Side-chain swaps in a minibinder for an acetyltransferase

The target is [ribosomal protein bS18]-alanine N-acetyltransferase from unclassified Acidobacteriota.

Target sequence: MSLEDIPGVVEIENLSFPTPWSESSFRYELQENPYASLFVARTRELTTVIAFACLWIVDQEVKINNIAVHPVYRARGVGTRFLRFLIDHAASQGCREVTLEVRPSNQAALSLYRKAGFVPIGRRKQYYTDTHEDAIVMWLRVEPRAAP

Starting binder, 76 residues: MPSFEIRLSRSARELHRELFKFLMEHGPRGRGNQILRIRIREEGRTSILHVEVPPEHLEEVLRIIEEFLRRLERRR

Co-folded model of the target and the binder:
């Protein structure tokens, strides 16, 4: 991901979440956070951003802090393929686990994460400030590979 | 944006790594890790932890940082 991707990422963010991150948050993560890894998926023409993710990677542990697919491209396997890419990237970095938070009401995301092998390990009470829902904390074991 | 600073007798690199590891599990609510702007710099033998946070989240973030510092002291 580069600075040129930020407008497309912000568009997806605003379309996807009731409490969107700001453009300056994406700039901070990209330019000033040494533990952040940001990814985009693009069309074959390489001009349109159709998905993005923001990961933190520390001590062989990964947190997916943000992930979304552009609404026009949902339910076409983009999310499945993109999540698999992120898990493979974590393995290539020598990581041994991935965690994330998800709303109980987000059945599409829950289904996606379960199919990828994530399991629930806990809850964070009233995590989502708009609905006061708990977050389900989900965890995936990753088999690390040696870094090149 | 409101901000605060804390001086610590720790290397900036170690402090940075430990803080982000803590935030992965104990970060602010509501997809809130990205409302924090964390910068750490060295000043002589100390490090300065600079945090920017929106005012509506300030109390929550101060509690999080306070807990982090308590755990960091127990590791000594």

All structures and binding changes here are computed predictions, and none has been confirmed by measurement.

1. Would the binder swaps F20E, H26R and R29E together help or hurt the interaction? Hurt, and badly, the prediction says. In the starting binder's first helix, F20 rests against target N33, Y35 and W56, and H26 grazes target R124. Loop residue R29 lies on target Y127 and hydrogen-bonds to the Q126 backbone. The mutant cannot be placed reliably. A carboxylate among aromatic rings is plausibly costly, but no single swap can be blamed. The starting design remains the running best.

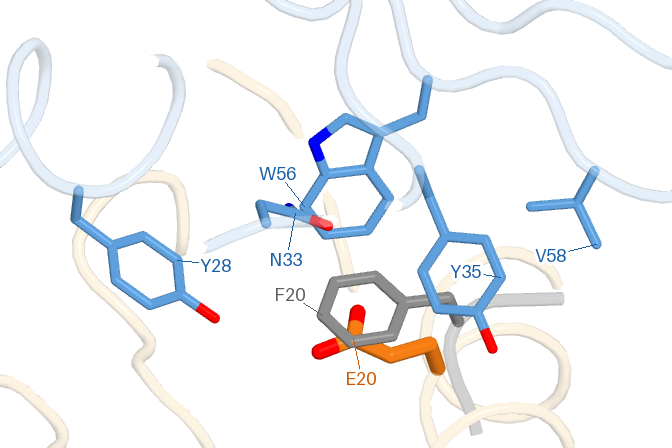
F20E near target N33, Y35 and W56, with the old side chain gray, the new one orange and target residues blue, as in all close-ups. Each close-up shows one of several predicted models, with close polar atoms joined by dashes; only those that persist from model to model count as bonds in the text.

2. If R37N were made, would binding suffer? No, it is predicted to hold about steady. On the binder's second strand, R37 hydrogen-bonds to target S24 and S25 and leans on S24 and Y28. Asparagine keeps only the Y28 contact, suggesting that arginine's length and charge add little here. The swap is not kept.

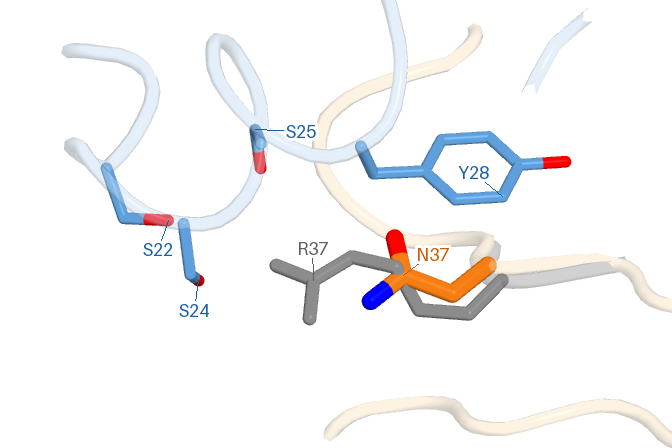
R37N beside target S24, S25 and Y28.

3. Is the P28S mutant a gain or a loss for binding? Seemingly a loss, as modelled. Binder loop residue P28 only brushes target R124 and Y127. Serine adds a backbone hydrogen bond to Y127, but binder G27 and R31 lose theirs to R124 and Y127 as the loop's bonds reshuffle. Proline's rigid ring may help by holding the loop in shape, and it stays.

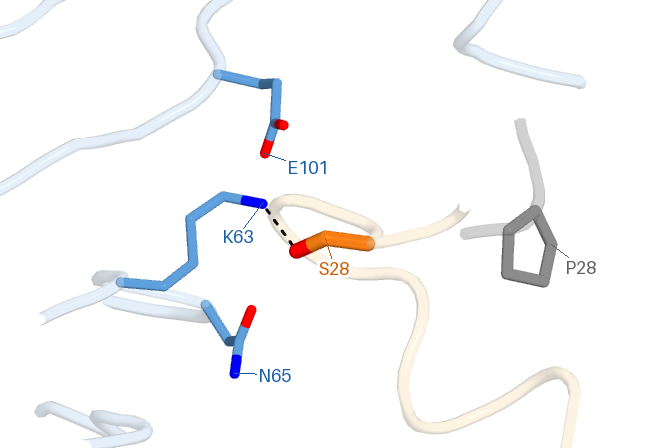
P28S near target K63, N65 and E101, with the old binder laid onto the new pose.

4. Does F20H improve the binder's affinity? Yes, predicted affinity improves. Histidine keeps this helix position against target Y35 and W56, though it gives up phenylalanine's contact with target N33. Elsewhere, binder K21 gains a salt bridge to target E61, and binder Q34 a hydrogen bond to target S25. A smaller, more polar ring may suit this partly polar patch while preserving aromatic packing. This mutant becomes the running best.

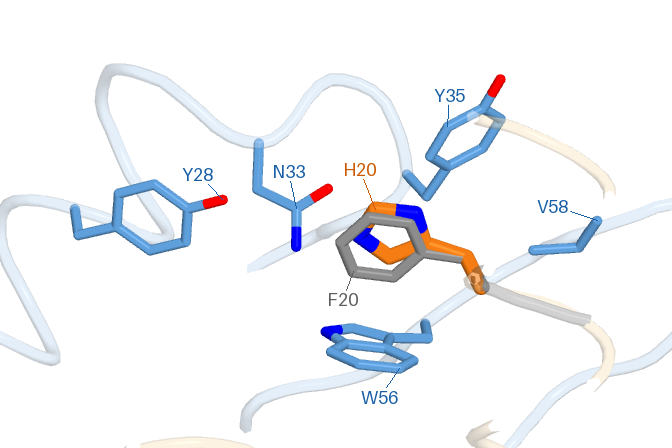
F20H among target N33, Y35 and W56.

5. Would G30P count as an affinity-maturing change? No, it sharply erodes computed affinity. In the binder loop, G30 forms a backbone-to-backbone hydrogen bond with target Y127. Proline touches target Y128 instead, and binder R31 also loses its backbone bond to Y127. With no amide hydrogen and little freedom to turn, proline probably cannot supply the backbone this spot needs. G30 stays.

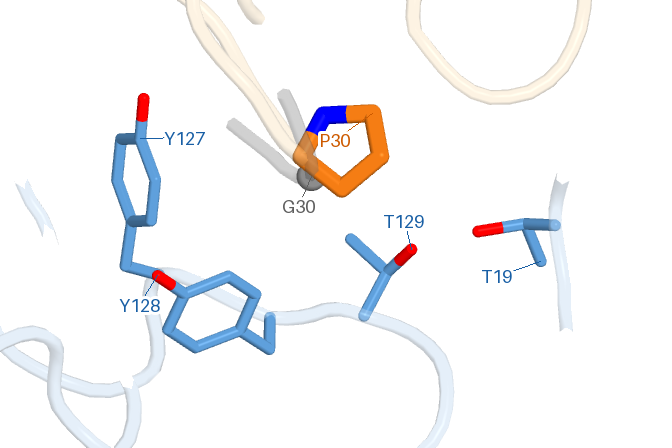
G30P beside target Y127, Y128 and T129.

6. With R31W, does the binder become less sticky toward the target? Yes, it is expected to be far less sticky. From the loop, R31 makes a salt bridge to target E13, lies against F17, and hydrogen-bonds to N66 and the T19 backbone, while its own backbone bonds to W21 and Y127. Tryptophan merely rests on Y127. This site seems to need a long, positive side chain with several hydrogen-bond donors, so R31 stays.

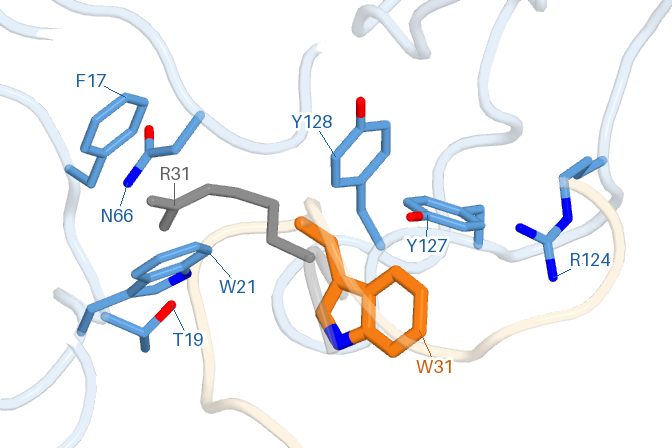
R31W with target F17, T19, W21, N66 and Y127.

7. Would H20L, L23M and R29H together help or hurt? The model says they would hurt. In the helix, L20 still meets target Y35 and W56, and M23 still meets W56. In the loop, H29 stays on target Y127 and adds a hydrogen bond to the K125 backbone. The losses lie elsewhere: binder R17, R31 and Q34 drop hydrogen bonds to target Y35, W21 and S25, respectively. These contacts do not reveal which swap is responsible, and none is kept.

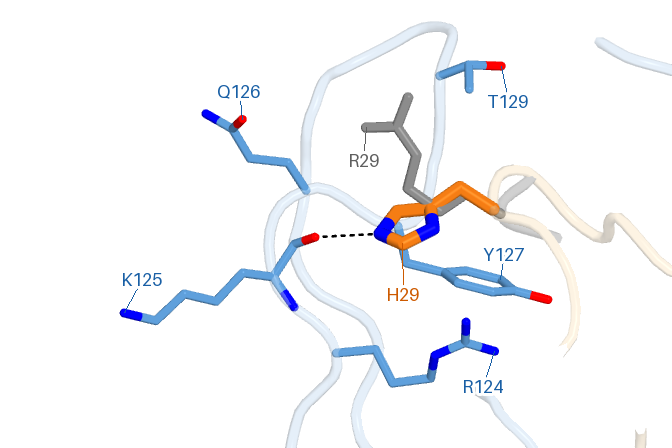
R29H near target R124, K125, Q126 and Y127.

8. If H16V were made, would binding suffer? Yes, predicted binding suffers greatly. H16, in the first helix, sits against target P34 and Y35, whereas valine makes no lasting contact. Binder R17, K21 and L23 also lose contacts along the helix. Histidine's flat ring likely anchors this end in a way that a short, branched side chain cannot. The swap is dropped.

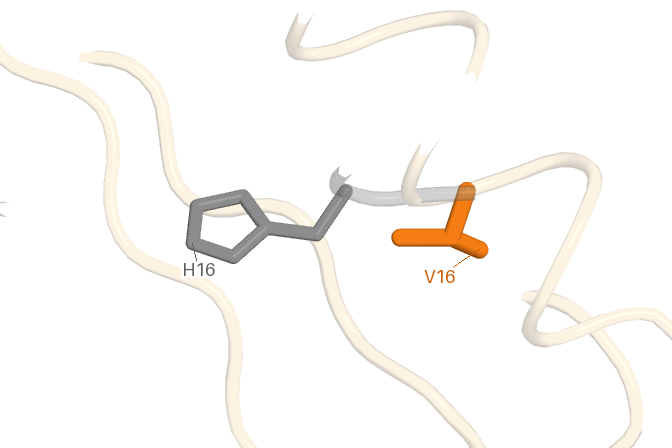
H16V with the old binder laid onto the new pose and no target residue close enough to draw.

9. Taken together, are I35G, R37H and I40V a gain or a loss? A gain, going by the prediction. Loop residue I35 has no lasting target contact, and glycine just grazes target S25. On the strand, H37 keeps arginine's contacts with target S25 and Y28 but not its bond to S24, while position 40 makes no steady contact either way. Binder H20 gains a hydrogen bond to target N33, and binder K21 and R31 settle against target V58 and Y128, although a few other contacts lapse. Glycine may let the loop seat differently, but the credit cannot be divided. All three swaps enter the running best.

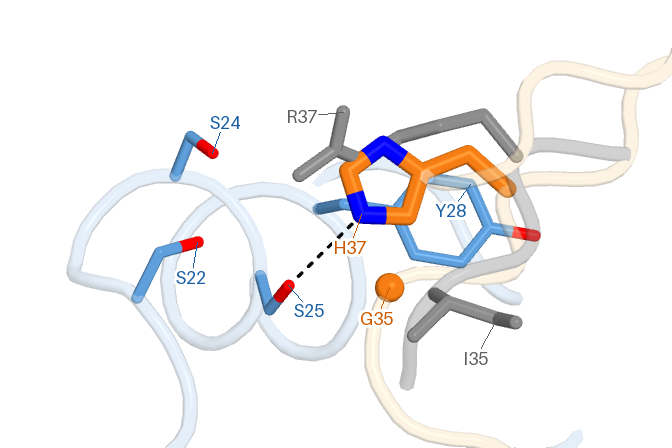
R37H and I35G beside target S24, S25 and Y28.

10. Do R13Y, M24G and Q34V together improve affinity? No, modelled affinity drops steeply. In the helix, Y13 gains contacts with target Y35 and D59, where arginine only skimmed Y35. But M24 spans target W56, V58, E61, V62 and K63, and glycine gives up nearly all of that. In the loop, V34 loses glutamine's contact with target W21 and its hydrogen bonds to the T19 and P20 backbone. The binder shifts position. Losing methionine's bulk is a likely cause, though not an isolated one, and the mutant is set aside.

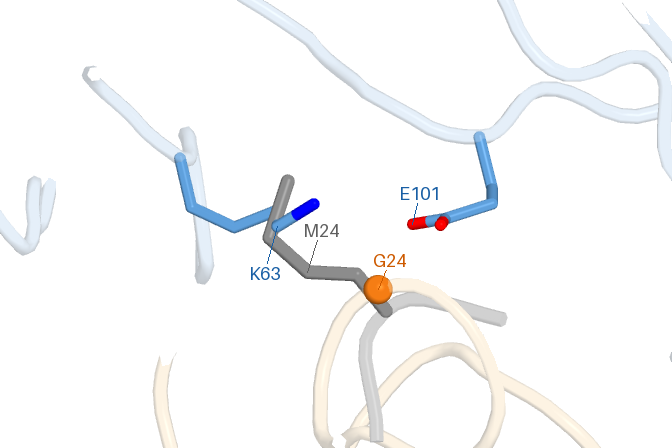
M24G near target K63 and E101, with the old binder laid onto the new pose.

11. Would H16L mature the binder's affinity? No, the computed affinity erodes severely. Like valine, leucine fails to hold target P34 and Y35. The binder moves, and its R17 loses both target Y35 and the salt bridge to D59. With two aliphatic replacements faring so poorly, histidine's ring shape or polarity seems to matter more than greasiness. H16 stays.

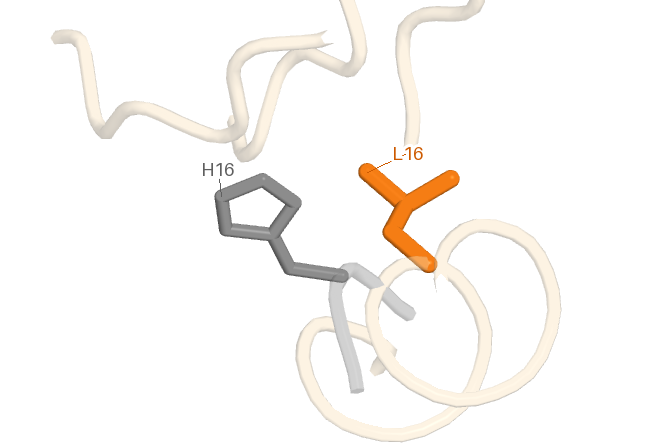
H16L with the old binder laid onto the new pose and no target residue close enough to draw.

12. Does N33Q make the binder less sticky? Yes, less sticky in the model. The binder's loop residue N33 touches target W56, and glutamine reaches N65 as well. However, binder R31 leaves target Y128, and binder Q34 and H37 lose hydrogen bonds to target T19 and S25. The extra methylene may nudge its neighbours out of place, so asparagine is retained.

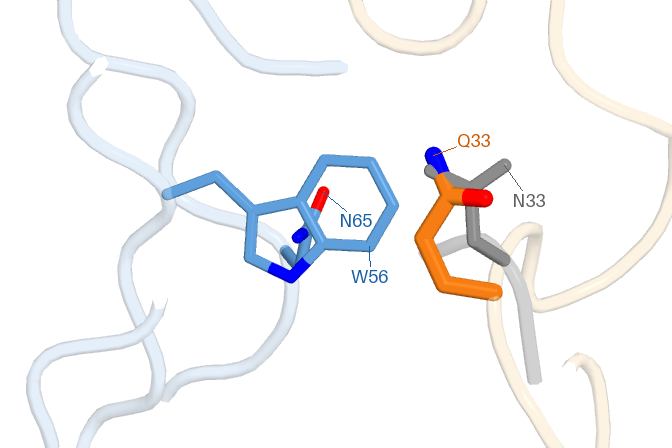
N33Q beside target W56 and N65.

13. Would R29E, R31E and R39K together help or hurt? They are predicted to hurt a great deal. Binder loop residues R29 and R31 contact target Y127 and the site around E13, respectively, while strand residue R39 pairs with target E32. No trustworthy pose emerges for the mutant. Lysine preserves the charge at 39, but glutamate at 31 would face the like-charged E13. That repulsion is a plausible, untested explanation, and the arginines stay.

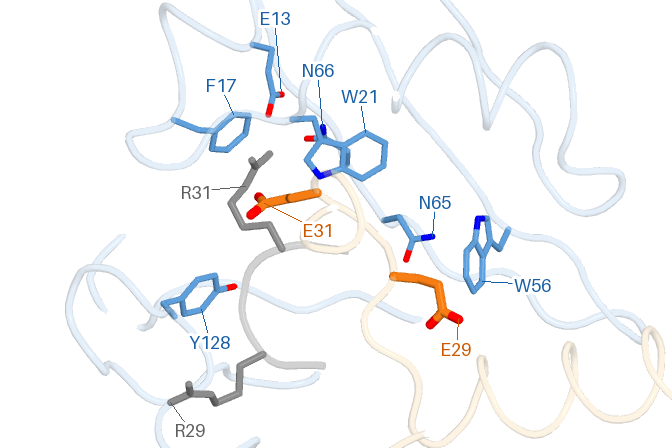
R31E and R29E near target E13, F17, W21 and N66, with the mutant laid onto the earlier design's pose.

14. If L69V were made, would binding suffer? No, it is expected to stay about level. This position is in the binder's second helix, and neither leucine nor valine has a lasting target contact, which probably explains the indifference. The running best is unchanged.

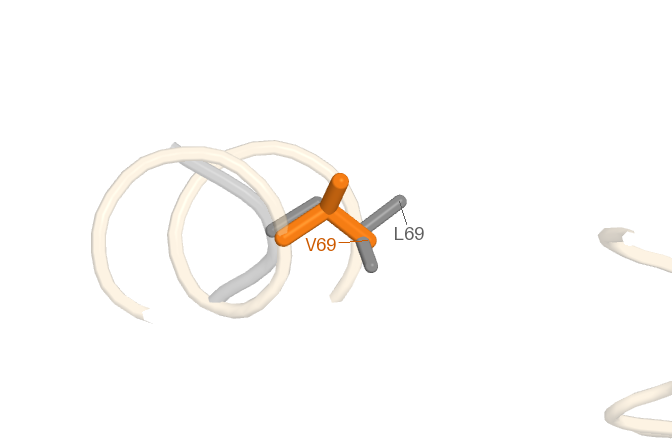
L69V, with no target residue close enough to draw.

15. Is the mutant with L23H, P28G and I38V a gain or a loss? Apparently a large loss, as computed. H23 in the helix still touches target W56, and V38 on the strand keeps the backbone bond to target Y28. G28 grazes several target residues, but the binder shifts and its M24 slips off target V62 and K63. A loop loosened by losing proline would fit the P28S result, although the other swaps may contribute. None is adopted.

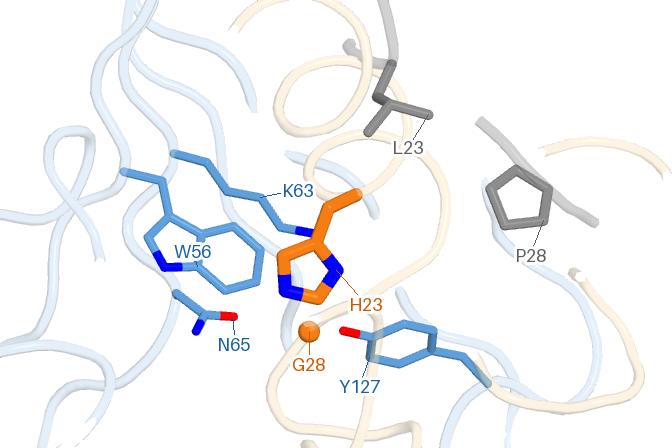
P28G and L23H near target W56, K63, N65 and Y127, with the old binder laid onto the new pose.

16. Do K21R, R31K and Q34L together improve affinity? No, predicted affinity drops. In the helix, R21 keeps lysine's contacts with target V58 and D59 but loses the salt bridge to E61. In the loop, K31 loses the salt bridge to target E13 and the hydrogen bonds to T19 and N66. L34 trades its hydrogen bonds for packing on target N65 and N66. Positive charge alone seems not to reproduce arginine's network, though its share of the loss is unknown. The running best stands.

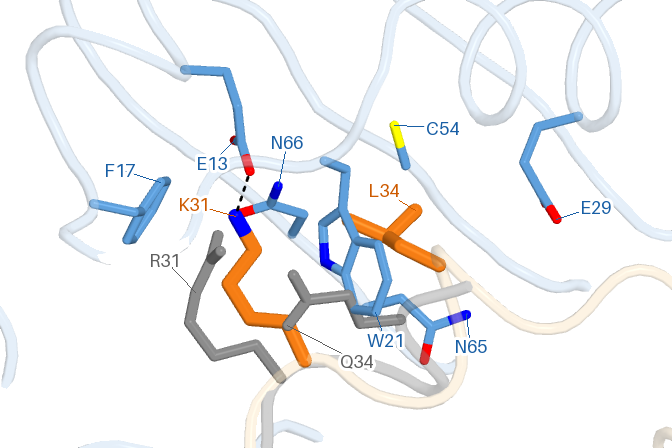
R31K and Q34L among target E13, F17, W21, N65 and N66.

17. Would G30V, G32L and N33L together be affinity-maturing? No, they heavily erode modelled affinity. Both binder loop glycines bond through their backbones to target Y127. V30 still bonds there and reaches target W21 and N65, but L32 loses steady contact. L33 lies on target W56 and N65. Binder M24 and G27 also lose backbone bonds to target K63 and R124. The added bulk may collectively distort the loop, and the swaps are discarded.

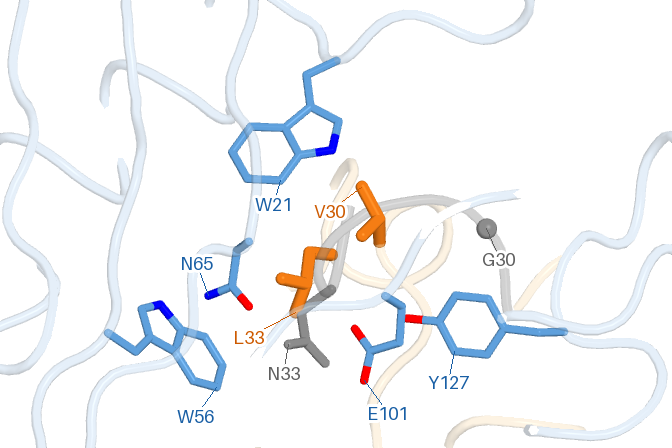
G30V and N33L near target W21, W56, N65 and Y127, with the old binder laid onto the new pose.

18. With R13E, does the binder become less sticky? No, it is predicted to be about equally sticky. Arginine and glutamate at this first-helix position both only skim target Y35. Even a charge reversal seems to matter little at the rim of the interface. The swap is not carried forward.

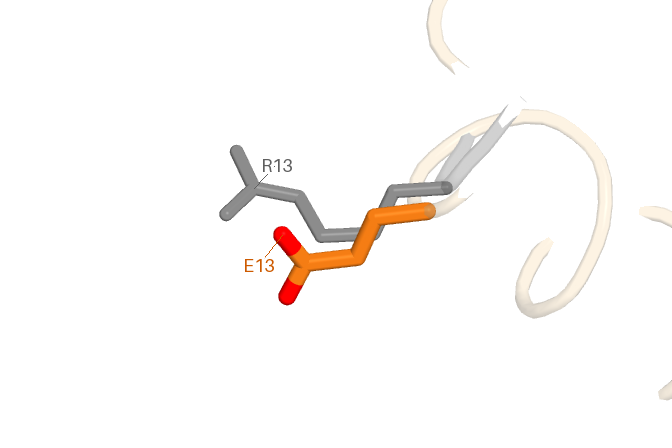
R13E, with no target residue close enough to draw.

19. Would M24I, G32L and N33T together help or hurt? Hurt, by a wide predicted margin. In the helix, isoleucine keeps target W56, V58 and the backbone bond to K63, but loses methionine's packing on E61, V62 and K63. In the loop, L32 rests on target Y127 without glycine's hydrogen bond, and T33 stays on W56. Binder G27 and G30 lose backbone bonds, and binder R29 ends up near the positive target residues K63 and R124. Shorter reach and a disturbed loop could both contribute. The running best is retained.

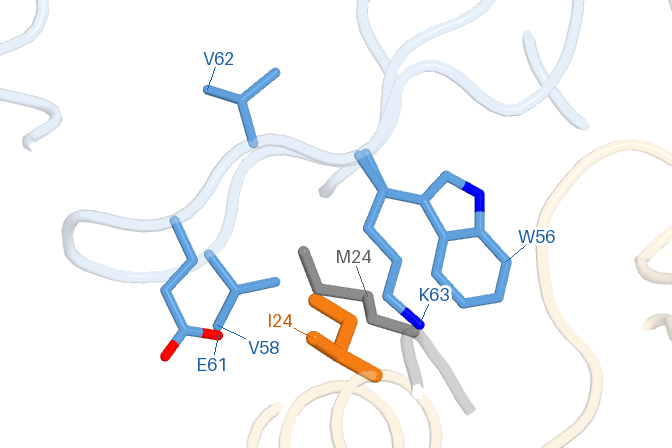
M24I against target W56, V58, E61, V62 and K63.

The best design overall is mutant 9, which carries F20H, I35G, R37H and I40V. It is predicted to bind far better than the start, with a confidently modelled interface.

Final sequence: MPSFEIRLSRSARELHRELHKFLMEHGPRGRGNQGLHIRVREEGRTSILHVEVPPEHLEEVLRIIEEFLRRLERRR

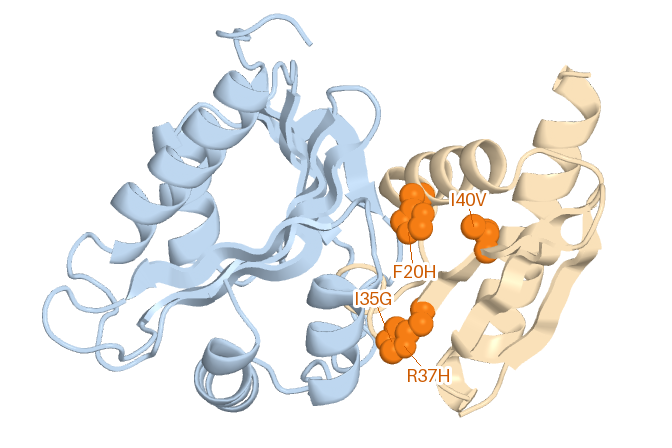
The final complex, with the target pale blue, the binder pale orange and side chains that differ from the start shown as orange spheres.

Along the binder's first helix, the predictions favor histidine at 16 against target P34 and Y35, and histidine at 20 against target N33, Y35 and W56. The best design also has positive R17 and K21 facing the target's acidic D59 and E61 patch, with L23 and the long, flexible M24 covering target W56. Support for these four comes from contacts and, except for R17, combined swaps.

In the binder loop, the predictions favor arginine at 31 for target E13, T19 and N66, proline at 28, glycine at 30 and a compact asparagine at 33. G32 and Q34 add hydrogen bonds, though neither was tested alone. On the strand, position 37 accepts varied polar side chains against target Y28, and R39 pairs with target E32. Binder positions 13 and 69 tolerate their single swaps.

The predictions argue against aliphatic residues at 16, tryptophan at 31, and changes that loosen or crowd the loop. Less directly, they also disfavor shortening M24 and introducing glutamate at 20, 29 or 31.